A nanobody against the mannose transporter subunit IIAB

The surface covered by this binder lies mostly on helices of the bacterial PTS system mannose-specific transporter subunit IIAB. It combines a hydrophobic patch, rich in phenylalanine and methionine, with a more polar stretch bearing acidic side chains. The binder is a nanobody (VHH) of 116 residues. All structures and binding effects described here are model predictions, not experimental findings.

Target sequence: MIRILIVTHGELASALKTSSKMFFGEMSDSLETIGLFPTDSPDSLQVKIKEKINEIDDGSGVLIFVDIFAGSPFNNVAIVLDELKEDHKLQCFTGVNMPLLMEALASCQTMDIESLTDHLEKVSKDTIVNLRKALDI

Starting binder sequence: QVQLVESGGGLVQPGGRLRLSCAASGFLGLIILMQWYRQSPGTERELVAAIFVDGDRTDYGDSVKGRFTISRDNAKTTVYLEMNSLKPEDTATYYCSAYMAAKIYWGRGTQVTVSS

Folding the sequences together gives this model.
């Protein structure tokens, strides 16, 4: 089963996991979260990410979500992706939100990581909607 | 090609019961949210019931709470609506919907008519 790791500034990763439980219940317990807080050392995030990937990957791969396309979560995930590419199947999306995370969780048991990545790339174009335009109001 | 097909509608007397089914096909993963809506002529569609992918979580419109029960079978990708104690005001076209891939998909609807 593809595992999902969420890495963000602050409490966003844990909040996304908690909110997803309203839809997925115990299935959301499989979500792994790492938050970067102001008191963290510069090197601790990269180590946490590597250790978590090694802990959870069963050979099916790890899908990583990051909050923004900048900053420490983004930079450290990029380093880890390159460092561990021979040992793990790793994919990453930035700009995580509830619909993107929920689609990953809904599909992670039925797709391989390459197919899941292609699927999520398509879905990501639909995760943010201008409501007034969509409803013509 | 995503499809939702409703069945089980019909004509029933007040106080009667019906079971609606909605079979979903063409989905690649689990359907995150499945719902029933209804619409009478000249009105807006209204939510009747919702069931989350964690099948223990449900929500109901006030007018049907205690009379209708939503359930889902993930293995068959089917959602059901058990309708008991039917009233003339329950007369409507009932639509199945599914939320997945950041979109909402609709069936064509099935007619329920409650009259003496």

Numbering runs sequentially along each chain and follows no antibody scheme. In the starting complex, the binder's CDR1 loop places Leu28, Leu30 and Ile32 against largely nonpolar target residues. CDR2 covers target Met22, Phe23 and Phe24, while CDR3 reaches target Glu103, Asp126 and Thr127. Each design carries substitutions in the best binder so far, called the working design, and is compared with it.

The first design has tyrosine in place of Leu28, tryptophan in place of Arg57 and tyrosine in place of Ala101. As a result, much predicted affinity toward the target is lost. Originally, Leu28 rests on target Met111, Arg57 lies against target Met22, and the Ala101 backbone hydrogen-bonds to target Glu103. The variant has no reliable bound arrangement. The aromatic rings may be too bulky, but none can be singled out.

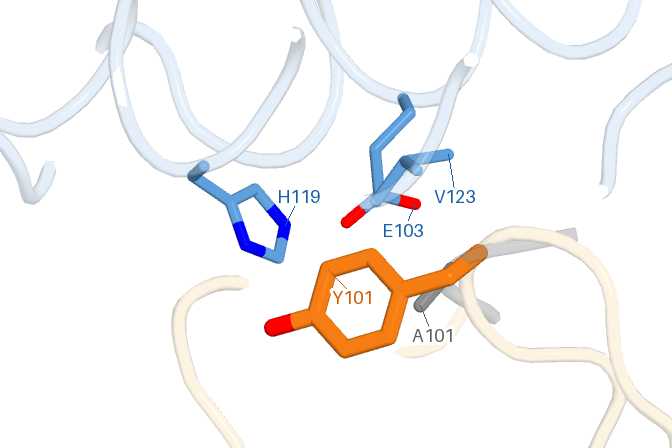
Tyrosine (orange) in place of Ala101 (gray), laid onto the earlier pose, with target Glu103, His119 and Val123 (blue). Dashes in these pictures mark polar contacts in a single prediction; the text follows the consensus of the predictions, so the two can differ.

With leucine in place of Ile32, tyrosine in place of Phe52 and histidine in place of Met100, predicted binding is greatly reduced. Ile32 normally sits among target Phe23, Phe24, Met102 and Ala106, Phe52 meets target Phe23, and Met100 only grazes target Glu103. The altered binder cannot be placed with confidence. Leucine branches farther from the backbone than isoleucine, which could spoil a close fit.

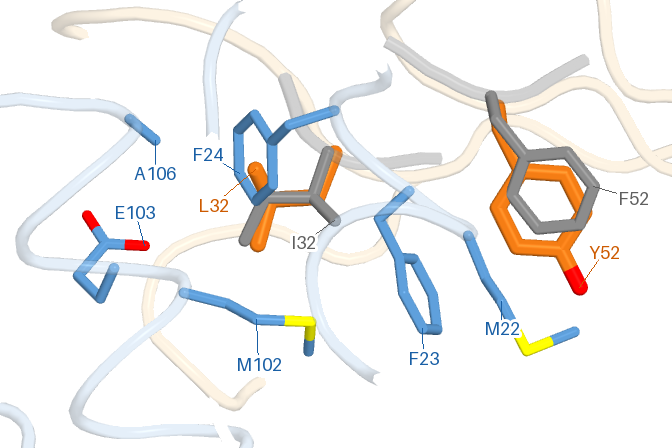
Leucine in place of Ile32 and tyrosine in place of Phe52, with target Phe23, Phe24 and Met102.

Leucine in place of Ile32, now paired with tyrosine in place of Met100, strongly disfavors binding in the model. No dependable complex emerges to show what replaces the isoleucine's hydrophobic contacts. Binder Phe52 is intact here, so suspicion falls on the shared leucine, although both designs also put a ring at position 100.

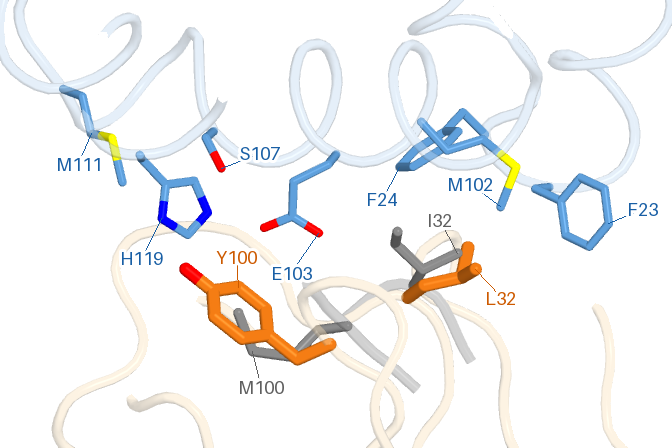
Leucine in place of Ile32 and tyrosine in place of Met100, with target Phe23, Phe24, Met102 and Glu103.

Valine in place of Ile32 together with glutamine in place of Phe52 appears highly detrimental to predicted binding. Both original residues touch target Phe23, and the variant's position is uncertain. Valine is one carbon shorter than isoleucine and glutamine is polar, so the pair plausibly offers too little nonpolar surface to this patch.

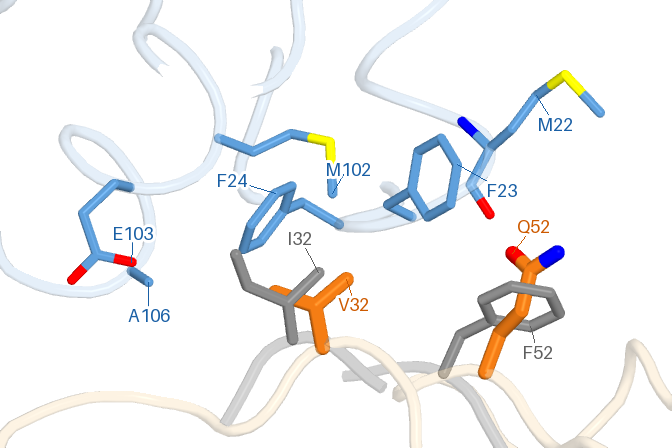
Valine in place of Ile32 and glutamine in place of Phe52, with target Phe23, Phe24 and Met102.

The change to threonine in place of Leu28, asparagine in place of Asp54 and valine in place of Ala102 seems to hurt modelled binding badly. The original residues lie, respectively, on target Met111, on target Phe24, and against target Asp126 and Thr127. All three loops change at once, and without a trustworthy new structure the cause remains open.

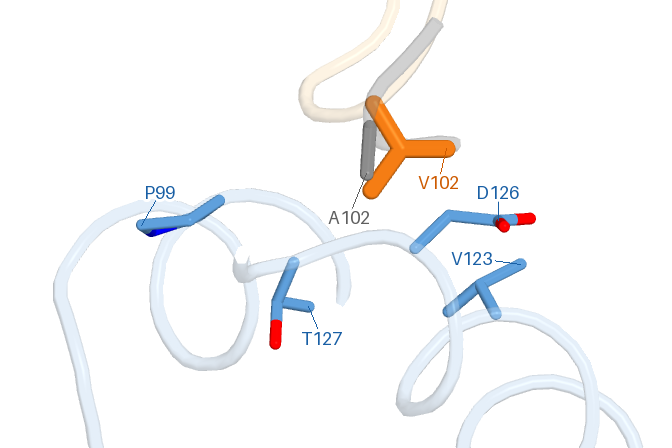
Valine in place of Ala102, with target Pro99, Val123, Asp126 and Thr127.

Consider tryptophan in place of Phe52, serine in place of Asp54 and lysine in place of Met100. Together they help predicted binding, and this becomes the working design. Where methionine scarcely reached target Glu103, lysine lies against it, forms a salt bridge with it and hydrogen-bonds to target Ser107. A long, flexible chain ending in a positive charge is a natural partner for this acidic site.

Serine keeps the main-chain hydrogen bond between binder position 54 and target Phe23, still touches target Phe24, and adds a hydrogen bond to the Phe23 backbone. Tryptophan meets target Phe23 as phenylalanine did, while binder Ile32 loses contact with that residue. The new polar interactions probably account for the gain, though no substitution is tested alone.

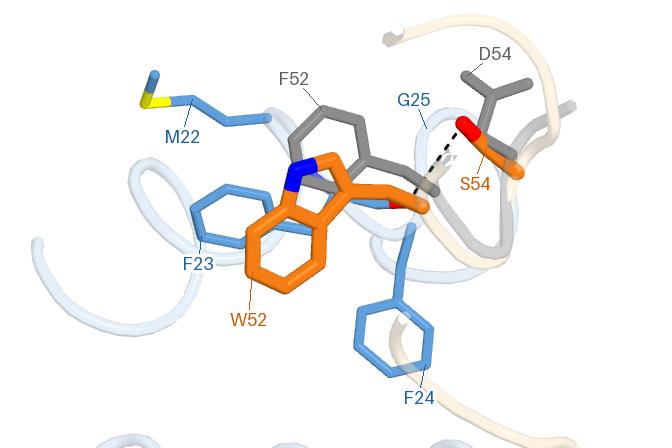
Serine in place of Asp54 and tryptophan in place of Phe52, with target Met22, Phe23, Phe24 and Gly25.

As a result of tryptophan in place of Val53, alanine in place of Ser54 and isoleucine in place of Arg57, computed affinity falls steeply. Tryptophan keeps valine's contact with target Phe24 and extends to target Met27, and isoleucine takes over from arginine on target Met22. Alanine, lacking a hydroxyl, gives up serine's additional hydrogen bond to target Phe23. That loss may contribute, and the wider hydrophobic contact does not rescue the design.

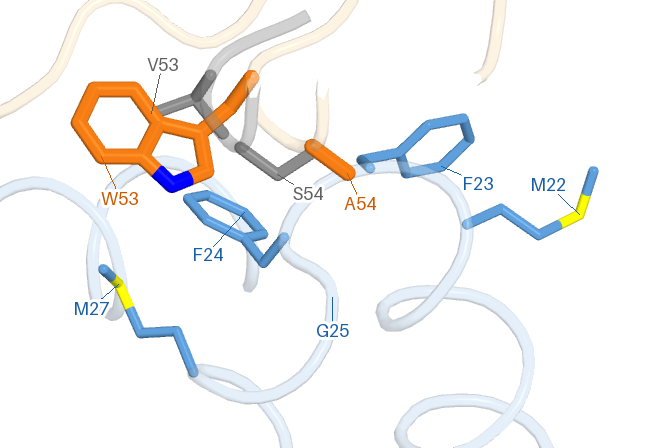
Alanine in place of Ser54 and tryptophan in place of Val53, with target Phe23, Phe24 and Met27.

Following the introduction of valine in place of Gly29, phenylalanine in place of Leu30 and threonine in place of Ser54, predicted binding is sharply reduced. Gly29 skims target Ala106, Ser107 and Thr110, while Leu30 rests on target Met27 and Ala106 and shares a main-chain hydrogen bond with the latter. The variant finds no convincing placement, perhaps because larger side chains prevent so close an approach of the backbones.

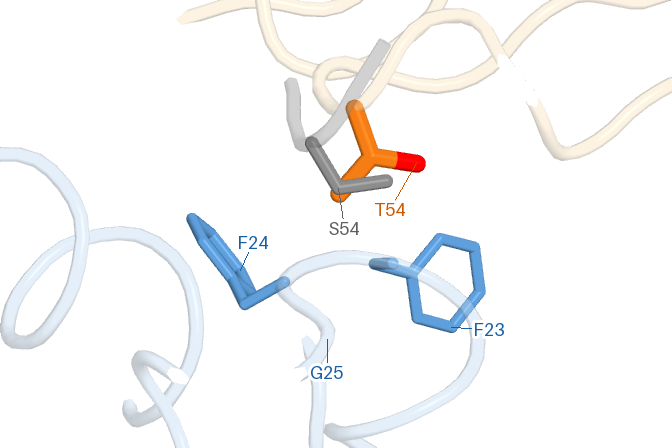
Threonine in place of Ser54, with target Phe23, Phe24 and Gly25.

Within CDR3, leucine in place of Tyr99 and tyrosine in place of Ala102 heavily disfavor modelled binding. Tyr99 brushes target Pro99 and Met102, whereas leucine makes no lasting contact. The new tyrosine leaves alanine's site on target Asp126 and Thr127 to lie on target Pro99 and Val123, hydrogen-bonding to the proline backbone. Meanwhile binder Lys103 loses its salt bridge to target Asp126, and binder Arg57 leaves target Met22. The ring's new contacts seem to come at the expense of existing ones.

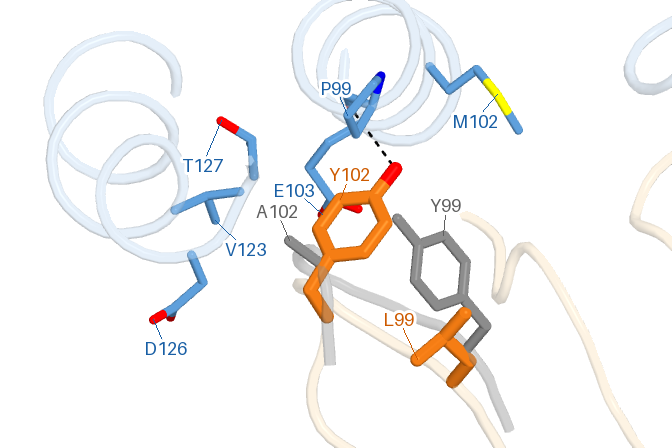
Tyrosine in place of Ala102 and leucine in place of Tyr99, with target Pro99, Val123, Asp126 and Thr127.

Asparagine in place of Ala101, threonine in place of Ala102 and asparagine in place of Lys103 appear detrimental to predicted binding. Asn101 keeps the backbone hydrogen bond to target Glu103 and adds contact with target His119, and the Thr102 backbone also bonds to Glu103. However, binder positions 102 and 103 both release target Asp126, and Lys100 no longer packs against target Glu103. Giving up the aspartate is a plausible cost.

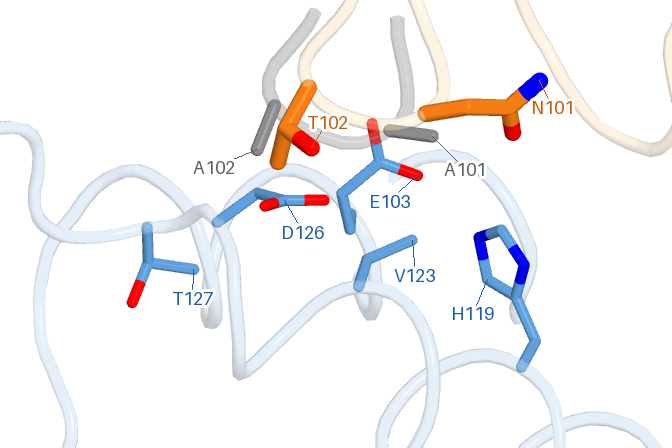
Threonine in place of Ala102 and asparagine in place of Ala101, with target Glu103, His119 and Asp126.

The change to valine in place of Trp52 and histidine in place of Lys103 seems to help computed binding, and both substitutions enter the working design. Valine still touches target Phe23, and binder Ile32 and Val53 now reach it too, suggesting that the smaller side chain makes room for its neighbors. Histidine stays against target Asp126, exchanging lysine's salt bridge for a hydrogen bond. Either substitution could be responsible. Binder Leu28 also gains packing against target Met111, but it does so in some poorer designs as well.

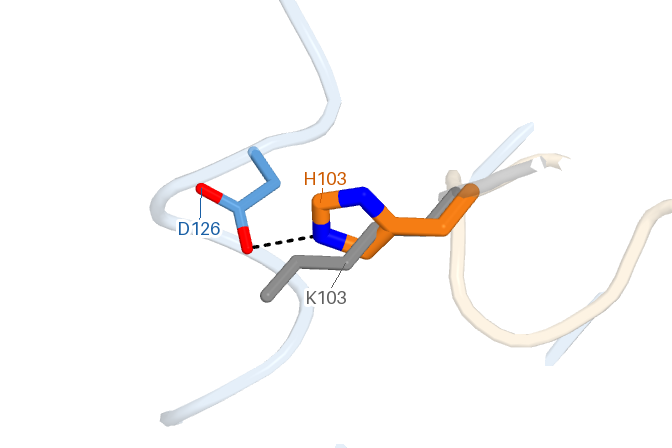
Histidine in place of Lys103, with target Asp126.

Consider serine in place of Gly29 and proline in place of both Leu30 and Ala101. They hurt predicted binding severely, leaving the bound geometry unresolved. Leu30 and Ala101 use their backbones to hydrogen-bond to target Ala106 and Glu103, respectively. Proline lacks an amide hydrogen and restricts the shape of a loop, so it is likely to suit these positions poorly.

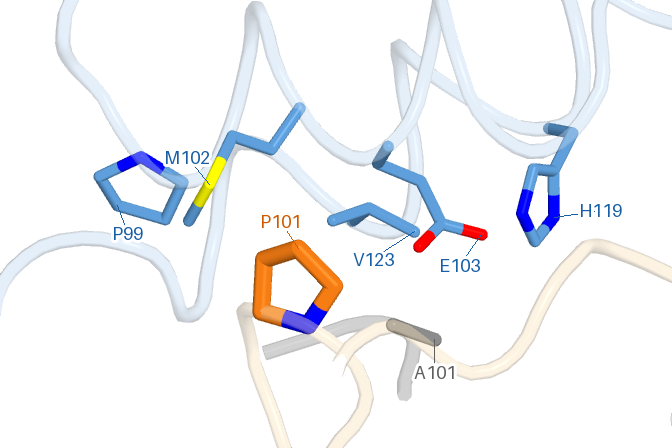
Proline in place of Ala101, laid onto the earlier pose, with target Glu103, His119 and Val123.

As a result of phenylalanine in place of Leu30, alanine in place of Ile32 and tyrosine in place of Ala101, a great deal of predicted affinity is lost. No credible complex is obtained. Alanine is probably too short to span target Phe23, Phe24, Met102 and Ala106 as isoleucine does, and the rings may crowd sites where the binder's backbone bonds to the target.

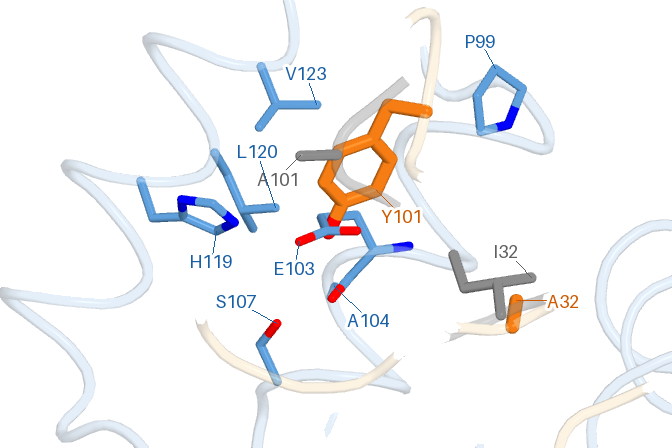
Tyrosine in place of Ala101 and alanine in place of Ile32, laid onto the earlier pose, with target Glu103, Ser107 and His119.

With valine in place of Ile32 and alanine in place of Ser54, modelled binding is much reduced. Valine retains target Phe23 and Met102 but no longer reaches target Phe24 or Ala106. Alanine keeps the main-chain hydrogen bond to target Phe23 and again forfeits the extra one made by serine. Removing just a methyl group and a hydroxyl is thus costly in the model, although their shares cannot be separated.

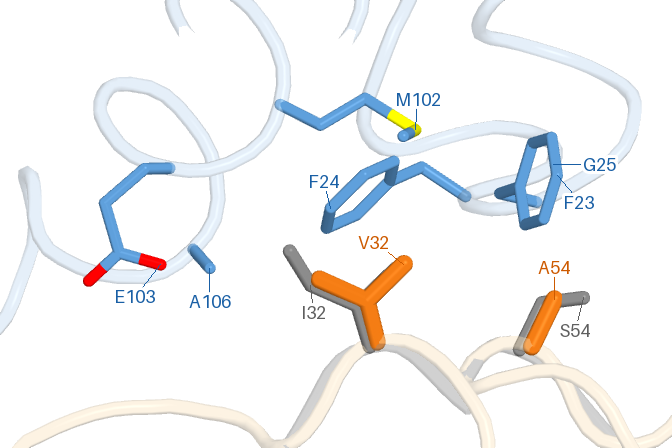
Valine in place of Ile32 and alanine in place of Ser54, with target Phe23, Phe24, Met102 and Ala106.

Within CDR1, phenylalanine in place of Leu28, threonine in place of Gly29 and arginine in place of Ile32 strongly disfavor predicted binding. The variant has no well-defined position on the target. Arginine would bring a charge into isoleucine's nonpolar site, a likely penalty, while the other substitutions add bulk near target Thr110 and Met111.

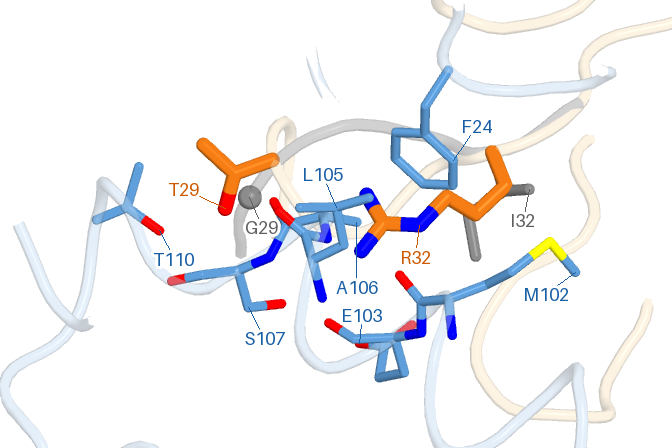
Arginine in place of Ile32 and threonine in place of Gly29, laid onto the earlier pose, with target Phe24, Met102, Ala106 and Thr110.

Tryptophan in place of Leu30, leucine in place of Val52 and tyrosine in place of Lys100 appear very detrimental to computed binding. The new contacts cannot be assigned reliably, but neutral tyrosine cannot reproduce lysine's salt bridge to target Glu103. Tryptophan may also be too large for leucine's place against target Met27 and Ala106.

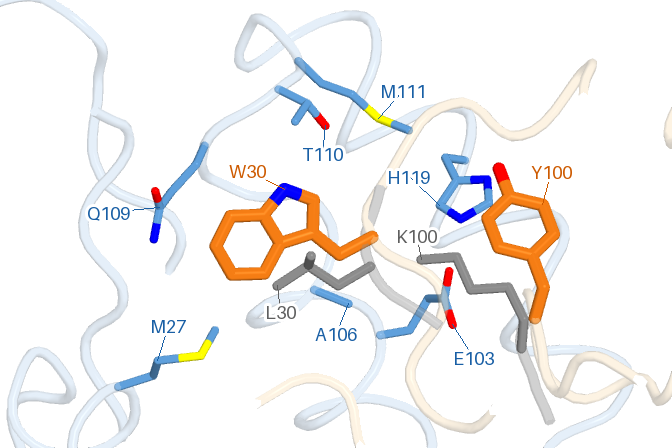
Tryptophan in place of Leu30 and tyrosine in place of Lys100, with target Met27, Glu103 and Ala106.

The change to proline in place of Gly29, methionine in place of Ser54 and tyrosine in place of Arg57 seems to hurt predicted binding greatly. How this variant would sit is unclear. Methionine lacks serine's hydroxyl for bonding to the backbone of target Phe23, proline may distort CDR1, and tyrosine may not match arginine's fit against target Met22.

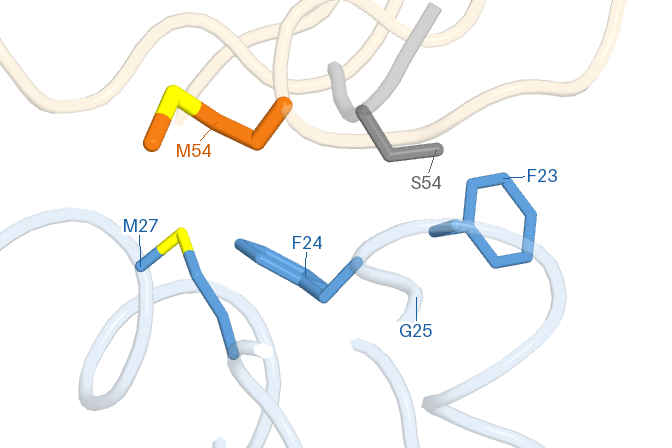
Methionine in place of Ser54, laid onto the earlier pose, with target Phe23, Phe24, Gly25 and Met27.

The best design overall has valine in place of Phe52, serine in place of Asp54, lysine in place of Met100 and histidine in place of Lys103. Its interface is modelled with confidence, and it is predicted to bind far better than the starting nanobody.

Final binder sequence: QVQLVESGGGLVQPGGRLRLSCAASGFLGLIILMQWYRQSPGTERELVAAIVVSGDRTDYGDSVKGRFTISRDNAKTTVYLEMNSLKPEDTATYYCSAYKAAHIYWGRGTQVTVSS

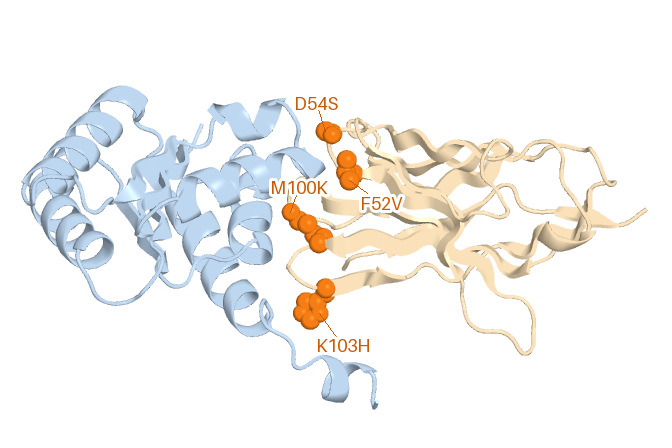
The whole final complex, with the target pale blue, the binder pale orange and side chains that differ from the start as orange spheres.

On the target's hydrophobic patch, the predictions favor aliphatic side chains of moderate size: binder Leu30 against target Met27 and Ala106, Ile32 among target Phe23, Phe24, Met102 and Ala106, and Val52 and Val53 around target Phe23. On its polar groups they favor specific partners: serine at binder position 54 for the Phe23 backbone, lysine at 100 for Glu103 and Ser107, and a hydrogen-bonding residue such as histidine at 103 for Asp126. Binder Gly29, Ala101 and Ala102 remain small in the best design.

Because substitutions always come in groups, these preferences are inferences. With that caution, the predictions argue against shortening, reshaping or charging binder Ile32, removing the Ser54 hydroxyl, abandoning either acidic target residue, and placing proline or aromatic rings at binder positions 30 and 101, where the backbone itself bonds to the target.